# Shaping a helical minibinder against a bacterial UBP-type domain

A tryptophan on a β-strand, with tyrosine and phenylalanine neighbours, gives this site on a bacterial UBP-type domain-containing protein an aromatic centre, bordered by arginines and polar loops. All structures and binding effects described here are computed estimates, which only experiment could confirm.

Target sequence: MGLTQCEHVPATPAAPLSDRCEECGSGHSLRLCATCGHVGCCESQRGHGRAHALEAGHPVILSLPLSARSFTWCYEHRGYVQSPAELGAPAAKG

Starting minibinder, 87 residues: SPEDIIRILMKEMRRLMEELEEKKERVKEIDEEKSENLEFLLEMVRNFIDQVENDGMNPEFVIYIAIDQIEELEELIEAVKELIRRS

Predicted starting complex, target first:
């Protein structure tokens, strides 16, 4: 079967608002908020992606940079979920 | 083979998880924020392993995620070692 479909995943994820963590400036292991485009660092750093997800109620993050290989995590499902259908298209321009 | 690569990566992930688990209580005593991040990373890795074993994920995708998680585990282990050393 494969990854769970998640009702929180938008068909087209929001564009990243930054090329680095908006809170601390980190440039690696970044997560995109699929709902609003917030960019935050992962738990191995300062966990700003998770903090945003919890504070804003936006439970879905994607790995950056966005590509066909990006993974999607949902804090409500507490697991990896099926990625948005539109994930790979913009990567060809950037 | 992809199956062999996944087996190796999963073994390494479990080894790194054990190292973090050993430090968990010490970190909790000295840095609440780091302790919380440690707990969530361990939960994410445990849930990923469960998904690999039970949900039939694409092998290439499994390998990609596992490499990312190993990098995260290694990064956090180094930060935790430094935290403990300085405490």
């Amino acid at each position: 079967m494969g990854l769970t479909q998640c009702e929180h995943v938008p068909a087209t994820p929001a564009a990243p608002l930054s090329d680095r963590c908006e809170e601390c400036g980190s440039g690696h292991s970044l997560r995109l908020c699929a709902t609003c485009g917030h960019v935050g660092c992962c738990e191995s750093q300062r966990g700003h992606g998770r903090a945003h997800a919890l504070e804003a109620g936006h439970p879905v993050i994607l790995s950056l940079p966005l590509s066909a290989r990006s993974f999607t995590w949902c804090y409500e499902h507490r697991g990896y979920v099926q990625s948005p259908a539109e994930l790979g298209a913009p990567a060809a321009k950037g | 083979s992809p199956e062999d690569i996944i087996r190796i990566l999963m073994k390494e992930m479990r080894r790194l998880m054990e190292e973090l688990e050993e430090k968990k209580e010490r970190v909790k005593e000295i840095d609440e924020e780091k302790s919380e991040n440690l707990e969530f990373l361990l939960e994410m890795v445990r849930n990923f392993i469960d998904q690999v074993e039970n949900d039939g994920m694409n092998p290439e995708f499994v390998i990609y995620i596992a490499i990312d998680q190993i990098e995260e585990l290694e990064e956090l282990i180094e930060a935790v070692k430094e935290l403990i050393r300085r405490s």

The binder meets the target with its second and third helices and their connecting loop. Each round alters the current lead, the best design so far, and is judged against it. Residues are the binder's unless assigned to the target.

## Round 1: Asn37 to Glu

For Asn37 to Glu, the model expects binding to fall sharply. Asn37, on helix 2, lies against target Glu43, whereas the glutamate rests on target Arg46 without a salt bridge. An acid so near target Glu43 may be unwelcome.

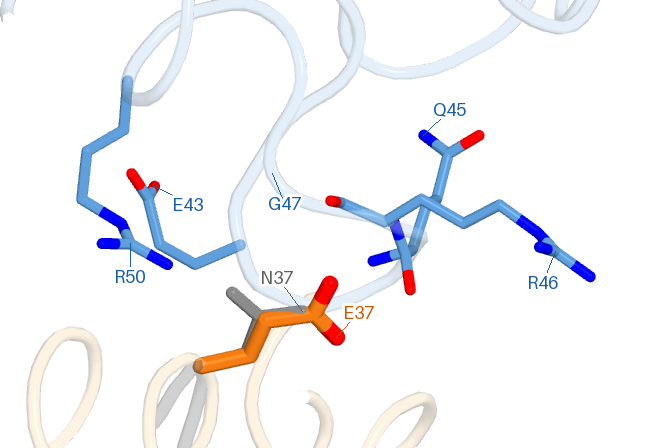
Asn37 to Glu near target Glu43, Arg46 and Arg50, with the old side chain gray, the new one orange and target residues blue. Dashes in these pictures mark polar contacts in a single prediction; only those that persist from model to model count as bonds in the text.

## Round 2: Glu43 to Met

Changing the binder's Glu43 to Met raises predicted affinity. This helix 2 position trades a salt bridge with target Arg78 for packing against that arginine and target Trp73. A flexible, nonpolar side chain probably suits the indole ring and the arginine's aliphatic stem. The variant becomes the current lead.

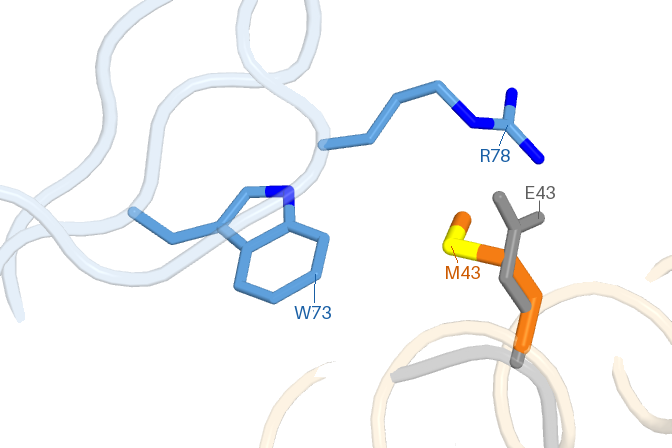
Glu43 to Met beside target Trp73 and Arg78.

## Round 3: Glu36 to Phe, Asn37 to Val, Leu76 to Met

As far as predicted binding goes, these substitutions are strongly detrimental. Phe36 still touches target Arg50 but cannot form a salt bridge, and Val37 loses the hydrogen bond that Asn37 makes to that arginine in the current lead. On helix 3, Met76 only grazes target Ser44. Stripping polar partners from the arginine is a plausible cause, though no substitution is isolated.

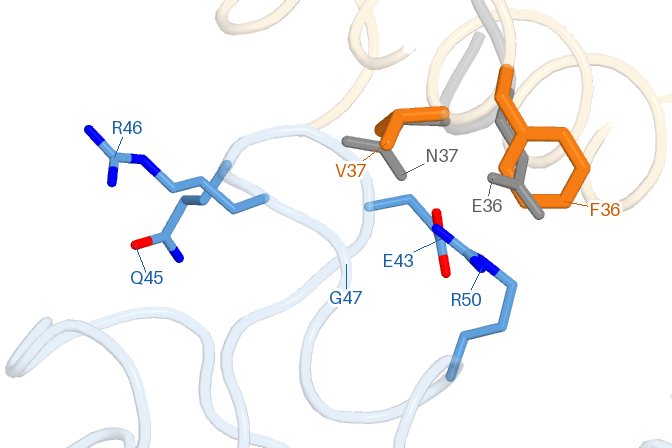
Asn37 to Val and Glu36 to Phe near target Glu43, Arg46 and Arg50.

## Round 4: Asn37 to Arg

The verdict on Asn37 to Arg is an improved binder, by prediction. Arginine gives up the hydrogen bond to target Arg50, but bonds to the backbone of target Glu43 and Gln45 and lies along target Arg46. Its long reach and donor-rich tip appear to suit the loop's carbonyls, which glutamate cannot serve. Arg37 joins Met43 in the current lead.

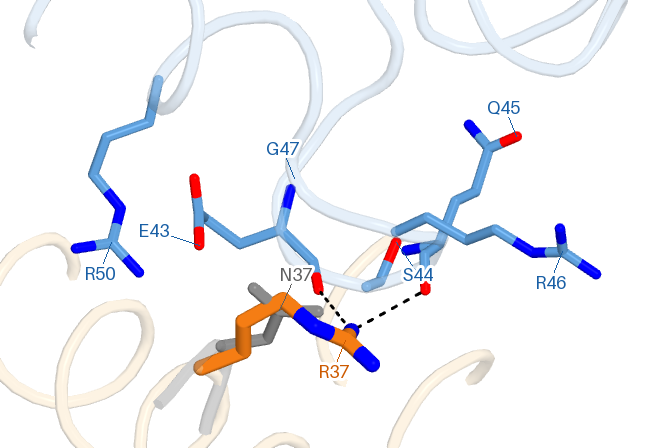
Asn37 to Arg beside target Glu43, Gln45 and Arg46.

## Round 5: Gly56 to Gln

Relative to the current lead, Gly56 to Gln is predicted to bind about the same. The loop glycine scarcely reaches the target's N-terminus, while glutamine gains a backbone-to-backbone hydrogen bond with target Leu3. The added contact brings no clear benefit, and the substitution is set aside.

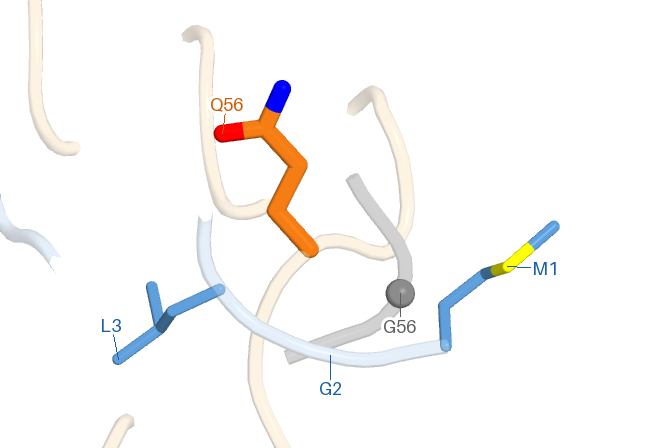
Gly56 to Gln beside target Met1, Gly2 and Leu3.

## Round 6: Gln51 to Asn

Introducing Gln51 to Asn brings a large predicted impairment. From helix 2, Gln51 fits against target Gly79 and Tyr80 and hydrogen-bonds to the tyrosine's backbone. Asparagine keeps no lasting contact, probably because its amide, one methylene shorter, cannot reach the strand.

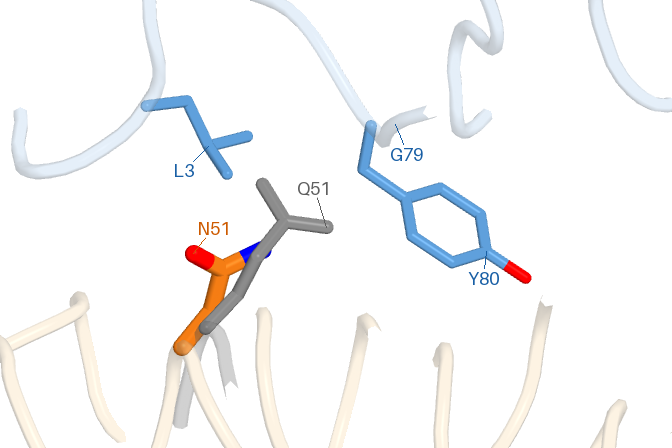
Gln51 to Asn near target Leu3, Gly79 and Tyr80.

## Round 7: Arg37 to Lys, Phe61 to Leu, Leu76 to Phe

With these substitutions, the model expects binding to fall. Lys37 keeps the charge but loses the backbone hydrogen bonds. Leu61 gains packing on target Phe71, and Phe76 retains the contact with target Ser44. The result suggests that charge alone is insufficient at position 37, although the other changes may contribute.

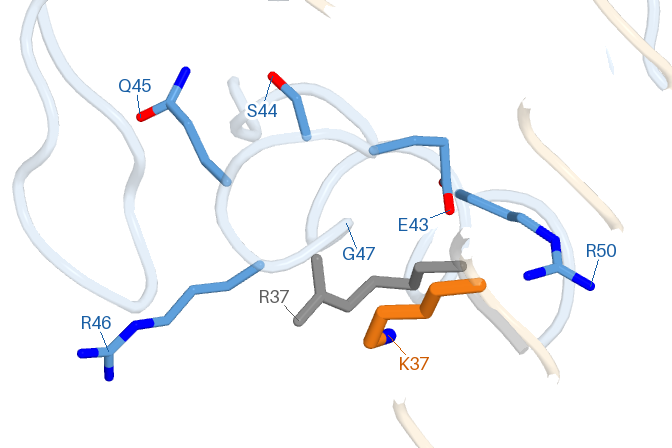
Arg37 to Lys near target Glu43, Gln45 and Arg46.

## Round 8: Glu75 to His

Glu75 to His leaves predicted affinity essentially unchanged. On helix 3, histidine preserves the hydrogen bond to target Ser44 and exchanges contact with target His28 for packing on target Gln45. The acid seems dispensable, but the current lead stands.

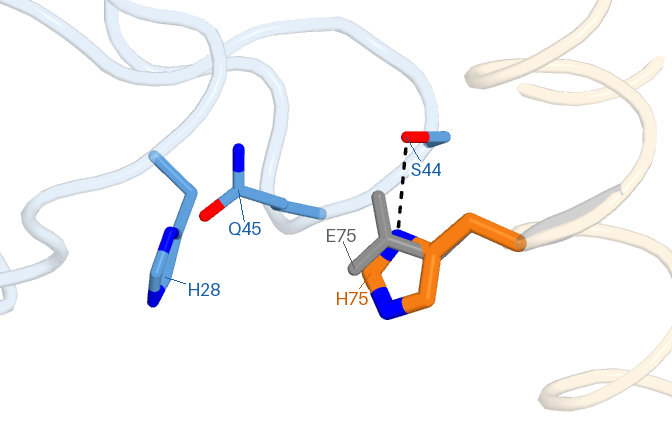
Glu75 to His beside target His28, Ser44 and Gln45.

## Round 9: Glu36 to Thr, Arg37 to Asn, Met43 to Glu

For modelled binding, this combination is detrimental. Thr36 loses the salt bridge to target Arg50, Asn37 leaves the loop backbone for that arginine, and Glu43 abandons target Trp73. Both earlier gains are reversed, so the threonine's own effect is unknown.

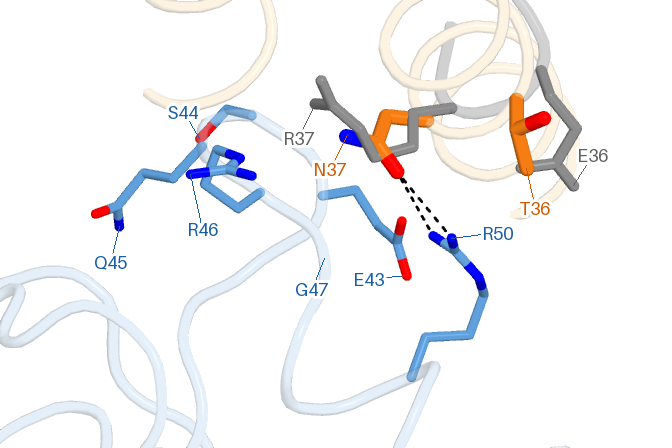
Arg37 to Asn and Glu36 to Thr near target Glu43, Gln45 and Arg50.

## Round 10: Arg37 to Glu, Phe61 to Ser, Tyr64 to Trp

The computed verdict is a greatly impaired binder. Glu37 forfeits the backbone hydrogen bonds, Ser61 loses phenylalanine's light contacts, and Trp64 keeps target Arg69 but not target Phe71. The loss agrees with round 1, though the helix 3 changes may share responsibility.

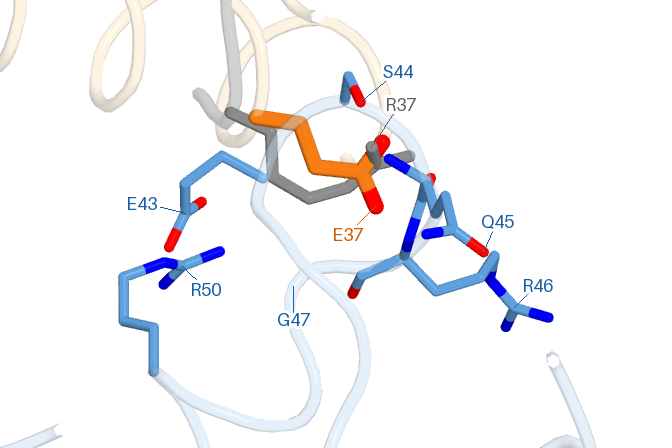
Arg37 to Glu near target Glu43, Gln45 and Arg46.

## Round 11: Glu72 to Asp

Glu72 to Asp is expected to bind much like the current lead. The shorter acid on helix 3 keeps the salt bridge with target Arg31, and replaces hydrogen bonds to target Glu43 and Ser44 with one to target Ser29. The exchange may roughly balance, and it is not retained.

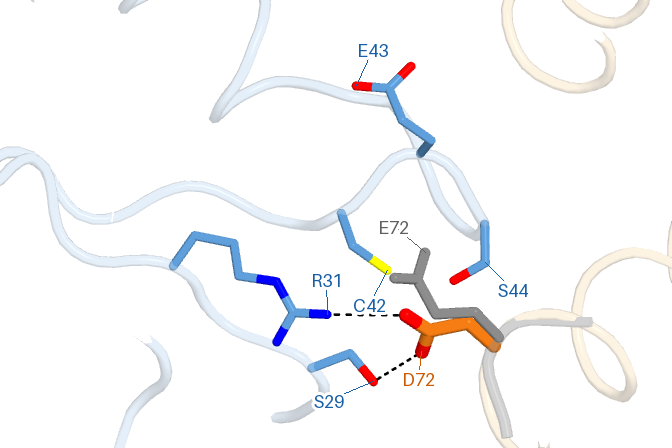
Glu72 to Asp beside target Ser29, Arg31 and Ser44.

## Round 12: Met43 to Glu, Tyr64 to Asp, Glu72 to Asp

If these substitutions are introduced, the prediction is impairment. Glu43 and Asp64 form salt bridges with target Arg78 and Arg69, but give up packing on target Trp73 and Phe71, respectively. Glu36 also loses its bridge to target Arg50. Since Asp72 is neutral alone, the other two substitutions are the likelier causes.

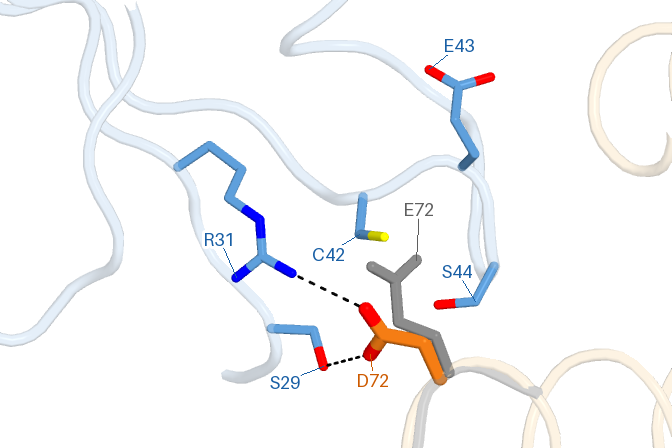
Glu72 to Asp near target Arg31, Cys42 and Ser44.

## Round 13: Phe40 to Tyr, Gly56 to Gln, Glu72 to Gln

For this trio, the model expects binding to rise. Tyr40, on helix 2, keeps phenylalanine's contacts with target Glu43, Arg50 and Tyr75. Gln56 again bonds to the backbone of target Leu3, while Met57 gains contact with target Tyr80. Gln72 loses its predecessor's salt bridge and hydrogen bonds but stays against target Cys42 and Ser44.

Removing an acid near target Glu43 might help, but the contacts offer no clear explanation. Gln56 is neutral alone, and neither other substitution is tested singly. All three pass into the current lead.

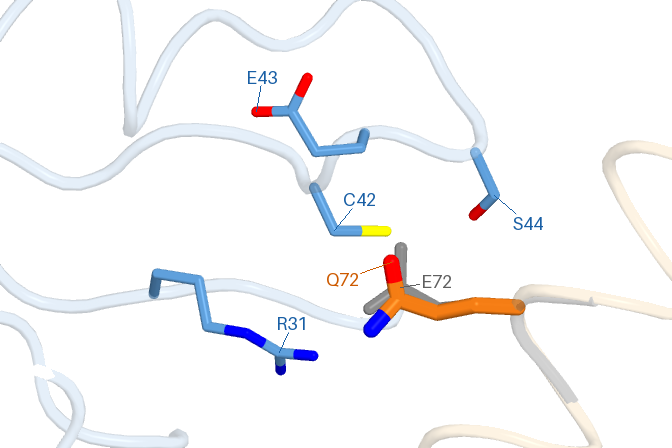
Glu72 to Gln beside target Arg31, Cys42, Glu43 and Ser44.

## Round 14: Met17 to Ala

Met17 to Ala keeps predicted affinity about level. Neither side chain engages the target from helix 1, which presumably explains the tolerance. Methionine stays.

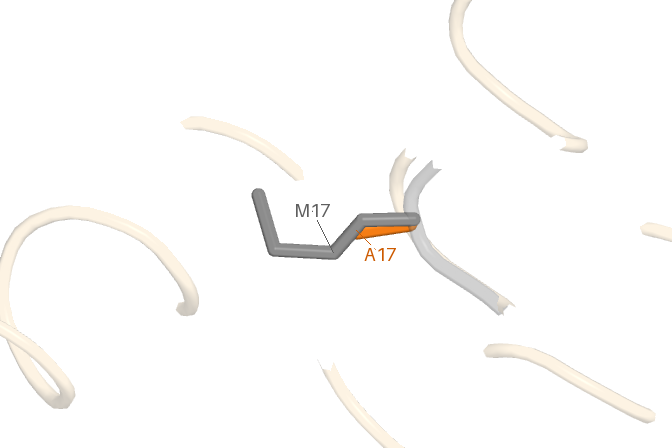
Met17 to Ala, with no target residue close enough to draw.

## Round 15: Ile67 to Glu

In terms of predicted binding, Ile67 to Glu is neutral. Although the position lies on helix 3, neither residue holds a target contact, so the new charge has no evident partner. Isoleucine is kept.

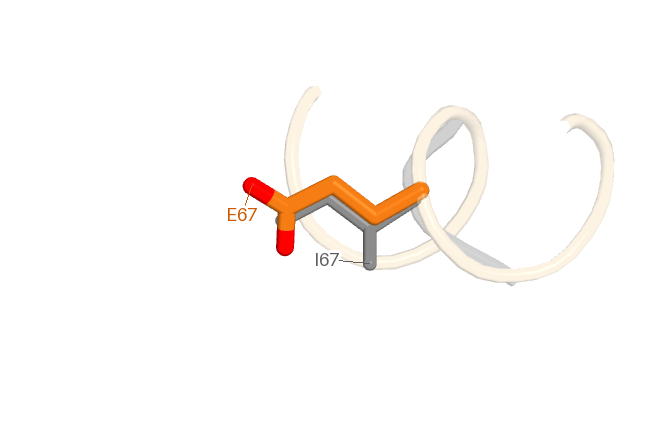
Ile67 to Glu, with no target residue near enough to show.

## Round 16: Arg37 to Asn, Asp68 to Ser, Glu75 to Arg

The modelled verdict is an impaired binder. Asn37 bonds to the backbone of target Arg46 instead of target Glu43 and Gln45, Ser68 loses the salt bridge with target Arg31, and Arg75 leaves target His28 and Ser44 for Ser29. With position 72 now uncharged, Asp68's bridge may matter, but losing Arg37 could also account for the decline.

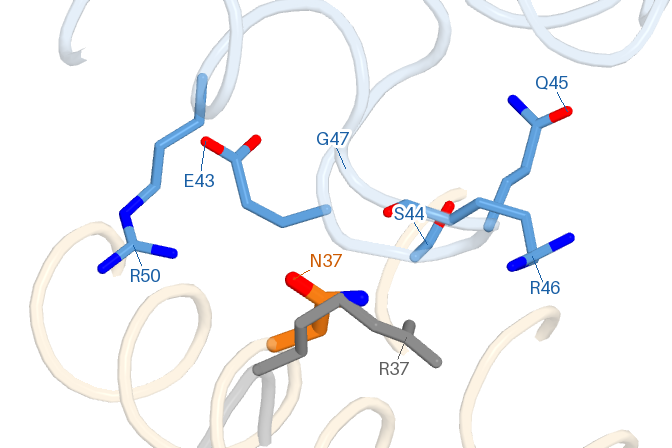
Arg37 to Asn near target Glu43, Gln45 and Arg46.

## Round 17: Glu75 to Thr

Against the current lead, Glu75 to Thr probably binds the same in the model. Threonine still touches target Ser44 but drops the hydrogen bonds to it and to target His28, suggesting that they contribute little. Glutamate remains.

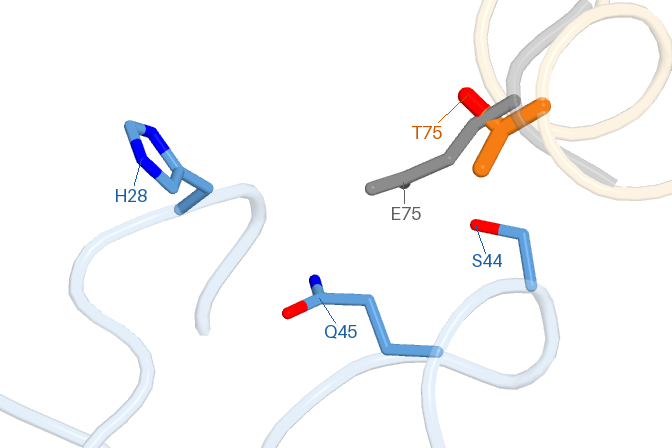
Glu75 to Thr beside target His28, Ser44 and Gln45.

## The resulting design

The best design is that of round 13, carrying Arg37, Tyr40, Met43, Gln56 and Gln72. It is predicted to bind far better than the start, with a confidently modelled interface.

Final sequence: SPEDIIRILMKEMRRLMEELEEKKERVKEIDEEKSERLEYLLMMVRNFIDQVENDQMNPEFVIYIAIDQIEQLEELIEAVKELIRRS

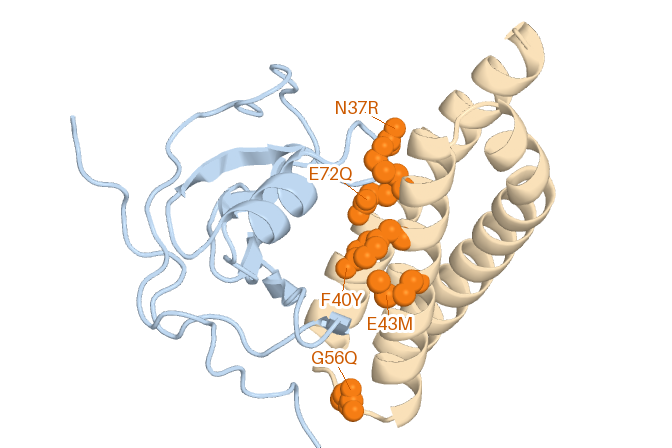
The final complex, with the target pale blue, the binder pale orange and side chains that differ from the start as orange spheres.

## What this target asks of a binder

The predictions most clearly favor three choices on helix 2: arginine at 37 to donate hydrogen bonds to the target's loop backbone, nonpolar methionine at 43 against target Trp73 and Arg78, and glutamine at 51, long enough to reach the backbone of target Tyr80. Tyr40, Gln56 and Gln72 are favored as a group.

Met44, Phe48, Met57 and Ile65 cover the target's aromatics, and Asn47 and Gln69 add hydrogen bonds, although none is varied here. Acids at 36 and 68 pair with target Arg50 and Arg31, with support only from combined substitutions. Position 75 tolerates histidine or threonine, and positions 17 and 67 accept the changes tried.

The predictions disfavor an acid at 37, a shorter amide at 51, and trading packing on the target's aromatic centre for a salt bridge.